# A minibinder against D-alanyl carrier protein

The target, D-alanyl carrier protein from Clostridiaceae: MEEKVLSILEDICGTDEIKNDMDIDLFENGLLDSLGVIELIVDIEDNFNIKLEPTEVKREDISTPRKVIEYLSKRT

The starting binder, 94 residues long: SLRRFMAVVAELIRVLEAAKTQRDLIKGLAPIIADPVKRDTLVGQTAGKFSLPVKRDLLKFLKAAQKGNLGFKIAEKEWKKFKSDAIRQAKALQ

Here is the predicted structure of the unmutated complex.
């Protein structure tokens, strides 16, 4: 799960540095925006069969790579 | 709001129906993605209303439009299926 999630985030954010800073704020650094959030939701459903509702996903819950992984682990 | 959502859906249908090529679609999506209100309405509220294959391809074209990547394309067979399905599904939201 973790390696695949980091790979998804790297693809969406257009960087290969995600695995080197698990606590980087994705929104404040311009790496993730509203389109990127929906891309993440769709890729997660496609790769893990975990359905995330866009209206239920809070920015604060997915603001770092670590938080994204933690968020998903609660839904497995 | 529902009125804003329906207006954005109508604009999406018009763009899809007018697009003869994949490049046409990218060009047509650019005004939508450049408007923060329309972008957030389309991306945030319609993502759950399309089938997964349509959502996946629509997001690829939206990202290409956002980045100005007019050279982006998918396989022609996939393009024709996506366009047909996206129009059908968008019209069903009306």
């Amino acid at each position: 799960m973790e390696e695949k999630v980091l790979s998804i985030l790297e693809d969406i954010c257009g960087t290969d540095e995600i695995k080197n800073d698990m606590d980087i704020d994705l929104f404040e650094n311009g790496l993730l925006d509203s389109l990127g959030v929906i891309e993440l939701i769709v890729d997660i459903e496609d790769n893990f069969n975990i359905k995330l509702e866009p209206t239920e996903v809070k920015r604060e819950d997915i603001s770092t790579p670590r938080k994204v992984i933690e968020y998903l682990s609660k839904r497995t | 709001s529902l009125r804003r959502f329906m207006a954005v859906v109508a604009e999406l249908i018009r763009v899809l129906e007018a697009a003869k090529t994949q490049r046409d679609l990218i060009k047509g999506l650019a005004p939508i993605i450049a408007d923060p209100v329309k972008r957030d309405t389309l991306v945030g509220q319609t993502a759950g209303k399309f089938s997964l294959p349509v959502k996946r391809d629509l997001l690829k074209f939206l990202k290409a439009a956002q980045k100005g990547n007019l050279g982006f394309k998918i396989a022609e067979k996939e393009w024709k299926k996506f366009k047909s399905d996206a129009i059908r599904q968008a019209k069903a939201l009306q």

The target site combined nonpolar and acidic surface. Leu35, Ile38 and Val42 formed a hydrophobic strip along a helix, with Asp33 and Ser34 at one end, Glu39 alongside, and Glu45 and Asp46 at the other end.

All structures and changes in binding described here were predicted, not measured. Each variant was built on, and compared with, the best design so far, called the reference. Edits always refer to the binder.

## The hydrophobic strip and its borders

Val43Leu/Arg56Lys altered helices 3 and 4 of the starting binder, which had no reliable placement on the target. The variant was predicted to bind far better and became the reference. Leu43 rested against target Leu35 and Ile38, while Lys56 formed a salt bridge with target Asp46. Hydrophobic burial, charge pairing or both may have settled the binder.

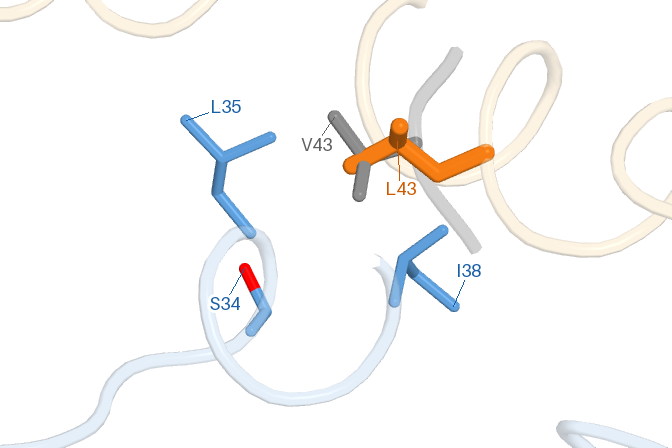
Val43Leu is shown with the old side chain in gray, the new in orange, and target Ser34, Leu35 and Ile38 in blue. Throughout, dashed lines are the polar contacts of just the one model drawn; the description keeps to bonds found in a majority of the models.

Met6Gln/Gln66Glu changed a helix 1 methionine with no lasting target contact and a helix 4 glutamine that hydrogen-bonded to target Asp33 and lay against Leu35. The modelled interface deteriorated. Gln6 stayed uninvolved, but Glu66 put a negative charge near target Asp33, and binder Leu59 and Lys63 lost contacts. Giving up the hydrogen bond probably hurt, with repulsion adding to the cost.

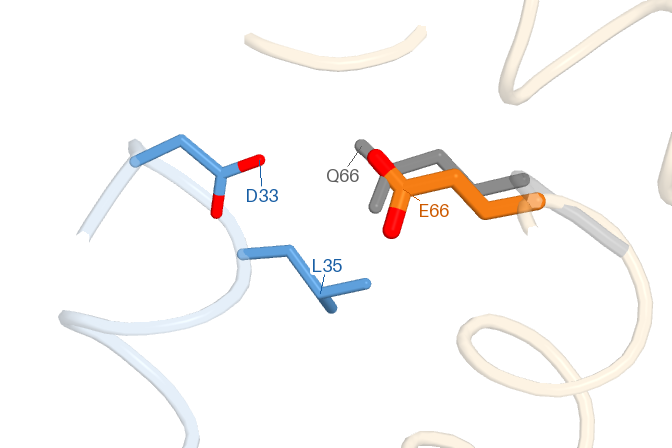
Gln66Glu is shown with target Asp33 and Leu35.

Leu62Ala shortened a helix 4 residue that only grazed target Leu35. Predicted binding was worse. Alanine grazed the same residue, so the contacts did not explain the loss.

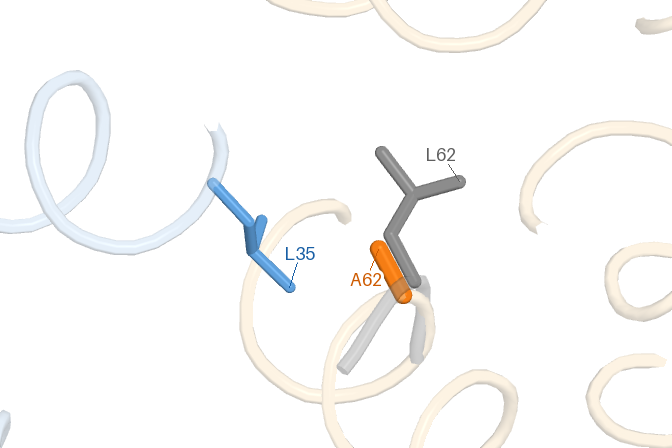
Leu62Ala is shown beside target Leu35.

Lys56Glu/Leu59Phe replaced the partner of target Asp46 and a helix 4 leucine lying across target Ile38, Glu39 and Val42. This variant was predicted to bind far worse and could not be placed reliably. Glutamate may have repelled the target's aspartate, or the ring may have crowded the strip.

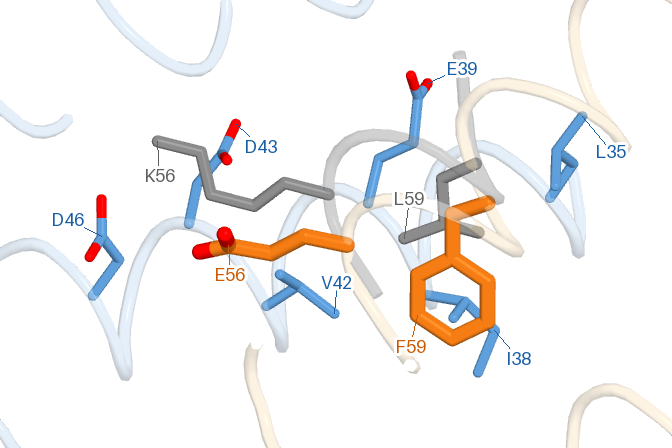
Lys56Glu/Leu59Phe is shown with target Ile38, Glu39, Val42 and Asp46.

In Asp40Tyr/Gln66Thr, the helix 3 aspartate had brushed target Ser34, and the glutamine had engaged target Asp33 and Leu35. The modelled interface deteriorated sharply, leaving no dependable arrangement. Threonine may have been too short to make the hydrogen bond, although tyrosine's bulk could also have interfered.

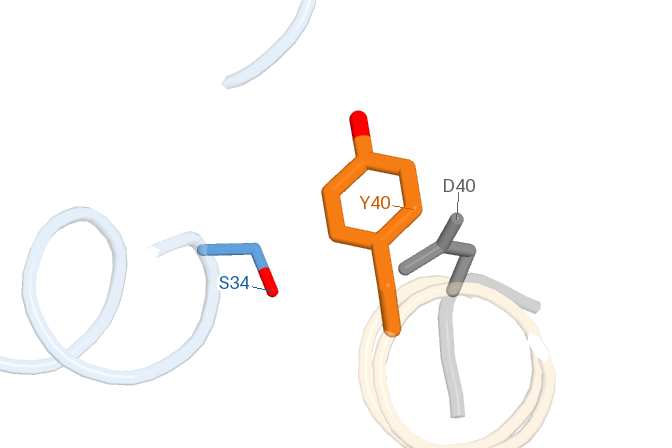
Asp40Tyr is shown near target Ser34, with the variant laid onto the reference's pose.

Leu52Asp changed only a helix 4 leucine that leaned on target Asp46. Predicted binding became far worse, and no clear binding mode remained. The likely cause was lost nonpolar packing, compounded by placing an acid against an acidic surface.

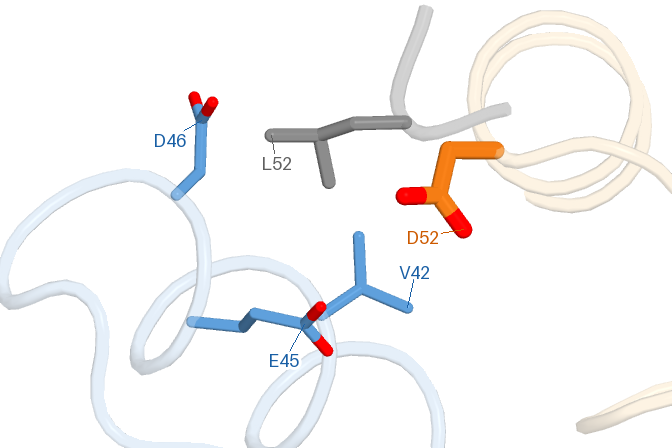
Leu52Asp is shown with target Val42, Glu45 and Asp46.

Asp40Glu/Gln66Phe again replaced the residues that brushed target Ser34 and bonded to target Asp33. The variant was predicted to bind worse. Glu40 gained a hydrogen bond to that serine and Phe66 still covered target Leu35, but the Asp33 bond vanished, as did one from binder Lys63 to the backbone of target Ile12. Packing at position 66 apparently could not replace the polar contact.

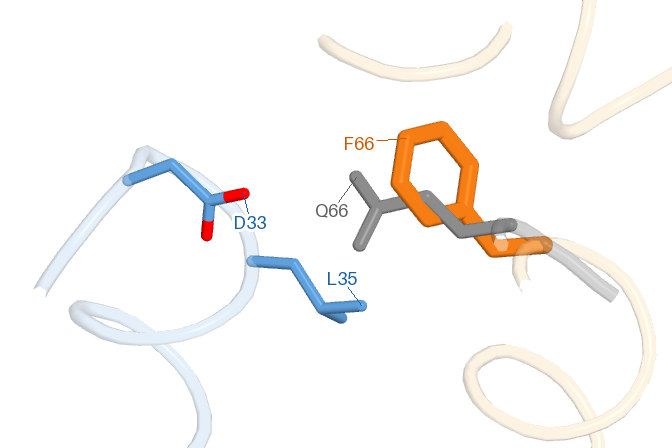
Gln66Phe is shown with target Asp33 and Leu35.

## The contact faces of helices 3 and 4

Ala47Ile enlarged a helix 3 residue in light contact with target Ile38 and Pro54. The modelled interface improved, and the edit was carried forward. Ile47 itself only skimmed target Ile38, while binder Leu43 gained contact with target Ser34. The larger side chain may have adjusted how the helix sat.

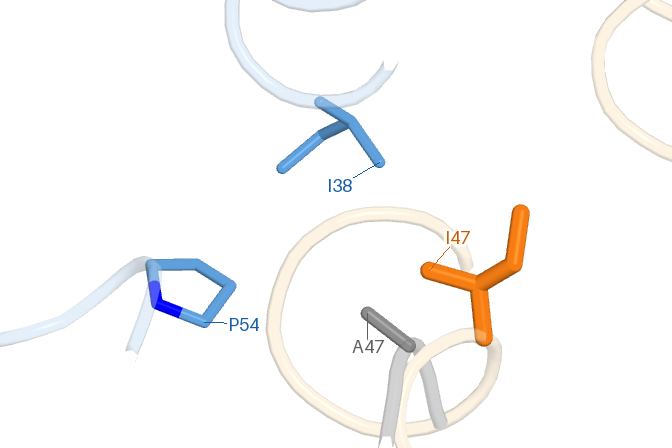
Ala47Ile is shown with target Ile38 and Pro54.

Leu52Arg/Lys56Arg exchanged the leucine, now against target Glu45 and Asp46, and the lysine paired with that aspartate. The result was predicted to bind far worse. Both arginines formed salt bridges with target Asp46, and Arg56 also reached target Asp43, but binder Lys55 lost its bridge to target Glu45. The new charge pairs seemingly did not repay the disturbed fit.

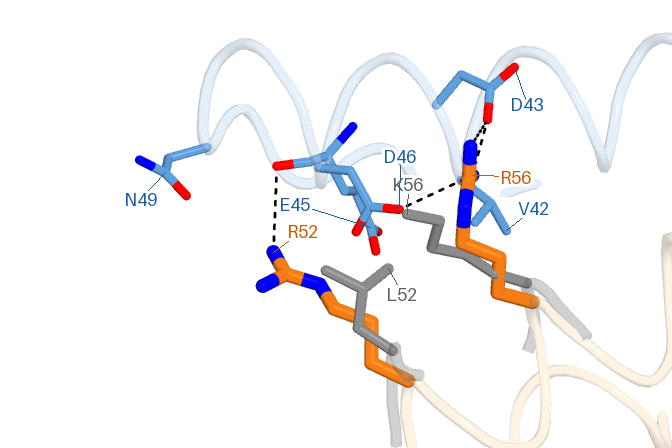
Leu52Arg/Lys56Arg is shown with target Val42, Asp43, Glu45 and Asp46.

Thr46Ile/Leu59Val changed a helix 3 threonine without persistent target contact and the leucine spanning target Ile38, Glu39 and Val42. Predicted binding improved, and both edits entered the reference. Ile46 found no steady partner, and Val59 kept only target Glu39, but binder Lys56 and Leu62 now packed against target Val42 and Leu35, respectively. A smaller residue at 59 may have let its neighbours approach, though neither edit was tested alone.

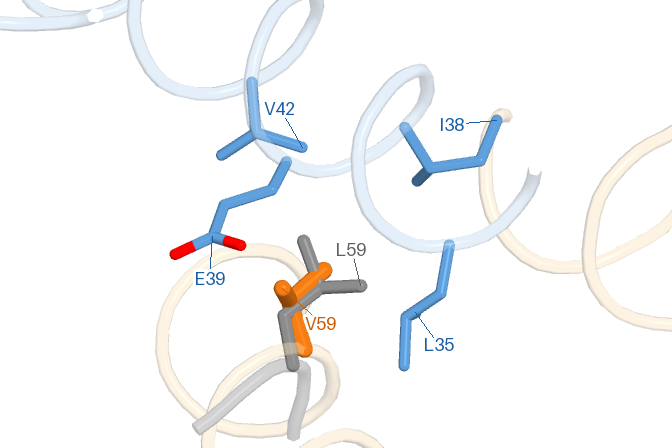
Leu59Val is shown with target Leu35, Ile38, Glu39 and Val42.

## The periphery and the polar contacts

Pro31Lys/Thr41Val altered residues in helices 2 and 3, neither in regular contact with the target. Predicted binding was about the same, so the reference stayed. The new residues were equally uninvolved, which probably explained the tolerance.

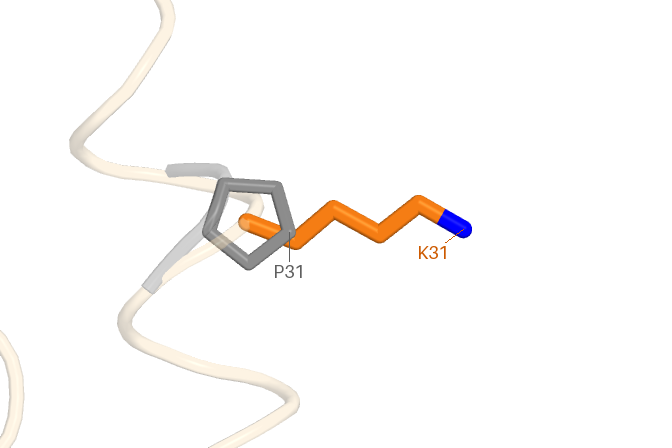
Pro31Lys is shown with no target residue close enough to draw.

Lys63Val/Gln66Ile replaced a helix 4 lysine salt-bridged to target Glu39 and the glutamine bonded to target Asp33. The modelled interface deteriorated. Both new residues touched target Leu35, and Val63 still met target Glu39, but neither could form a polar bond. This suggested that the acids bordering the strip needed polar partners.

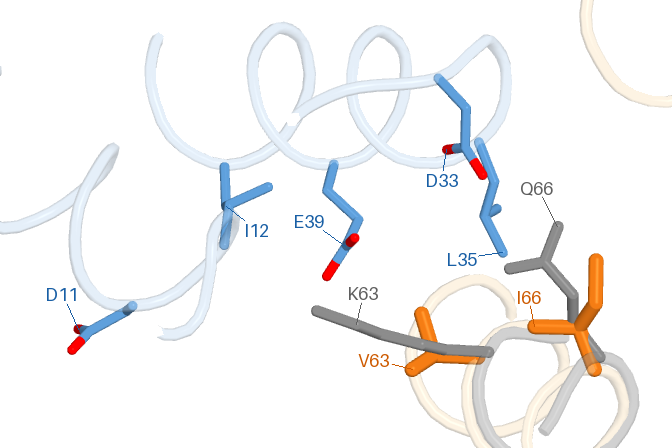
Lys63Val/Gln66Ile is shown with target Asp33, Leu35 and Glu39.

Lys56Asn/Gln66Trp substituted the partners of target Asp46 and Asp33, at opposite ends of the site. Binding was predicted to be far worse. Asn56 retained target Val42 and Trp66 retained target Leu35, but the salt bridge and hydrogen bond were gone, along with binder Leu62's packing. Any of these losses could have contributed.

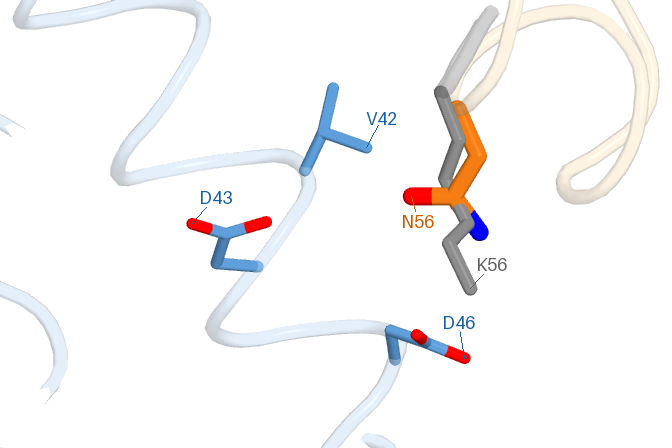
Lys56Asn is shown with target Val42, Asp43 and Asp46.

## Along the strip from Ser34 to Asp46 of the target

Leu43Val/Leu52Tyr changed the leucine on target Ser34, Leu35 and Ile38 and the one on target Glu45 and Asp46. The modelled interface deteriorated greatly. Val43 kept the same partners, whereas Tyr52 met only Glu45, and binder Lys56 no longer packed against the aspartate. The ring may have fitted poorly, or the shorter valine may have buried less surface.

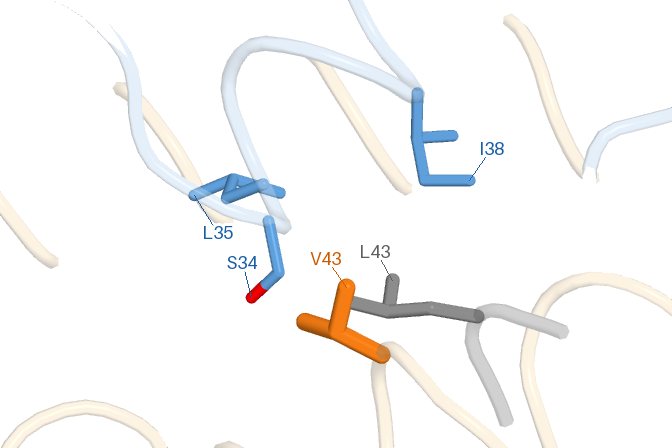
Leu43Val is shown with target Ser34, Leu35 and Ile38.

Leu43Met/Lys63His replaced the same helix 3 leucine on the strip and the lysine paired with target Glu39. This variant was predicted to bind far worse. Met43 held target Leu35 and Ile38 but lost Ser34, while His63 made a hydrogen bond in place of the salt bridge. Methionine's flexibility and histidine's usual lack of charge were both plausible costs.

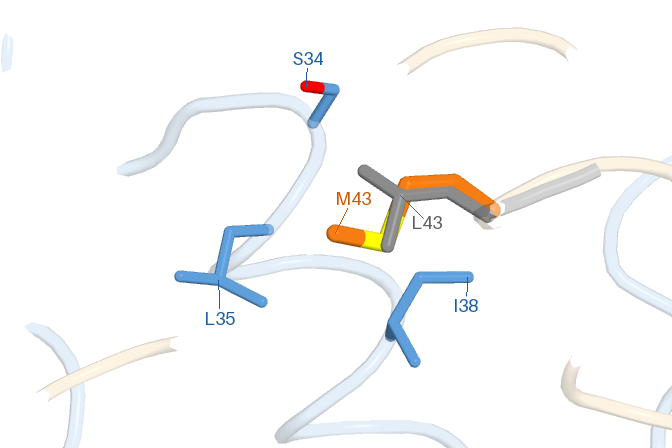
Leu43Met is shown with target Ser34, Leu35 and Ile38.

## The acidic end and the outer surface

Leu52Asn/Lys56His exchanged both residues lying against target Asp46. Predicted binding fell steeply. Asn52 made only glancing contact with target Glu45, and His56 stayed on target Val42 but offered Asp46 a hydrogen bond instead of a salt bridge. Reduced packing and weaker charge attraction may each have mattered.

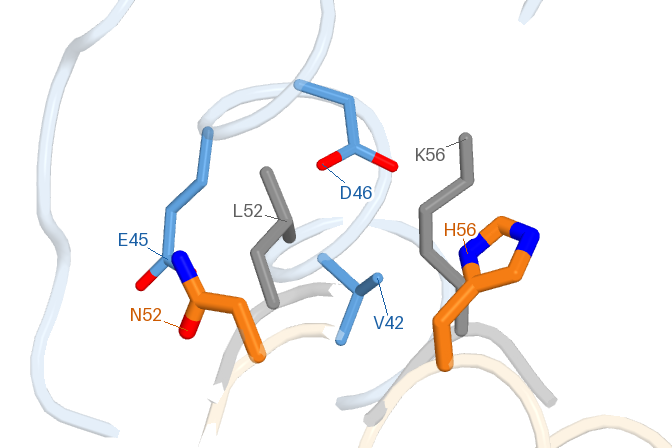
Leu52Asn/Lys56His is shown with target Val42, Glu45 and Asp46.

In Ile47Phe/Leu52Arg, the isoleucine had rested on target Ile38 and the leucine on target Glu45 and Asp46. The modelled interface became far worse. Phe47 extended to target Val42, while Arg52 left the aspartate and hydrogen-bonded to target Asn49 and the Glu45 backbone. Losing Leu52 was a likely cause, given its other replacements, but the ring's effect could not be separated.

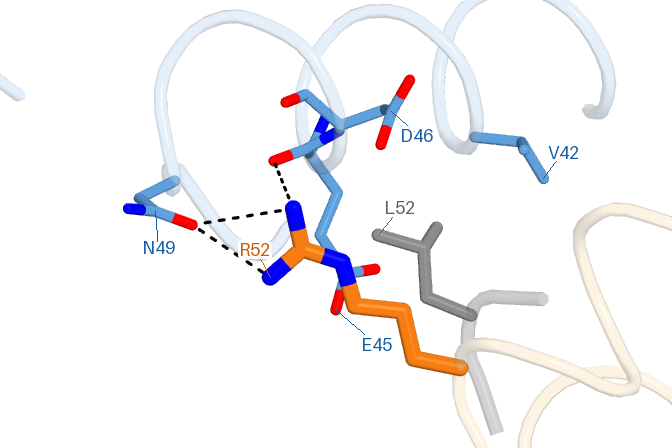
Leu52Arg is shown with target Glu45, Asp46 and Asn49.

Leu52Ala/Lys55Ile changed that leucine and a helix 4 lysine that touched target Val42, paired with Glu45 and sat near the target's like-charged Lys51. The variant was predicted to bind far worse. Ala52 scarcely reached the target, and Ile55 kept only target Val42. Lost packing and the missing salt bridge apparently outweighed both the relief of repulsion and new contacts from binder Ile46 and Ile47.

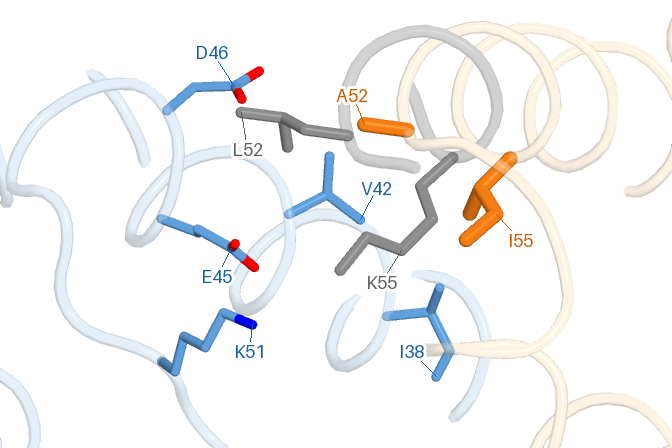
Leu52Ala/Lys55Ile is shown with target Val42, Glu45, Asp46 and Lys51.

Arg88Lys altered a helix 5 residue with no sustained target contact. The modelled interface was essentially unchanged, and the edit was not kept. Lysine preserved the charge and likewise found no partner, so there was probably little to affect binding.

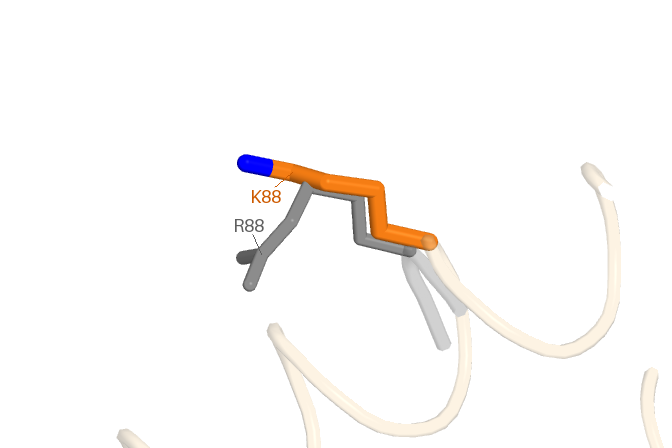
Arg88Lys is shown with no target residue within drawing range.

## The whole interface

The best design carried Val43Leu/Thr46Ile/Ala47Ile/Arg56Lys/Leu59Val. It had a confidently modelled interface and was predicted to bind far better than the start.

Its sequence: SLRRFMAVVAELIRVLEAAKTQRDLIKGLAPIIADPVKRDTLLGQIIGKFSLPVKKDLVKFLKAAQKGNLGFKIAEKEWKKFKSDAIRQAKALQ

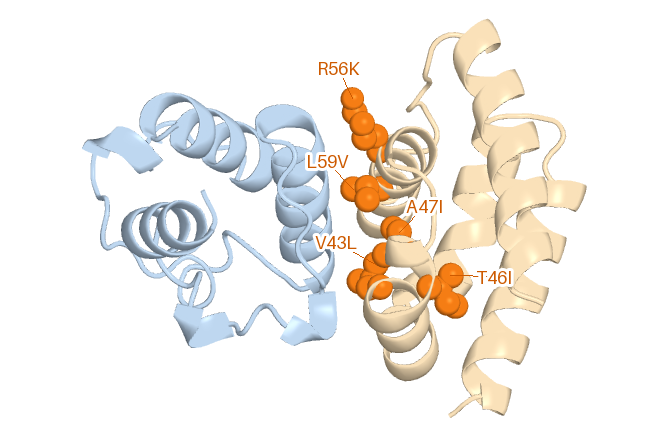
The final complex is shown with the target in pale blue, the binder in pale orange and side chains differing from the start as orange spheres.

The predictions favored aliphatic side chains along the target's hydrophobic strip. Binder Leu43, Ile47 and Leu62 covered target Leu35 and Ile38, a compact Val59 sat against target Glu39, and binder Leu52 lay on target Glu45 and Asp46. Single edits supported the choices at 47, 52 and 62, whereas the other preferences were inferred from paired edits.

Around the strip, the predictions favored matched partners for the acids: binder lysines at 55, 56 and 63 for target Glu45, Asp46 and Glu39, respectively, and the neutral hydrogen-bond donor Gln66 for target Asp33. They disfavored acids at binder positions 52, 56 and 66, variants with aromatic rings on the contact face, and every tested replacement of Leu52 or Gln66. Added contacts alone were a poor guide, since the best modelled interface combined medium-sized nonpolar side chains with intact polar bonds along the border.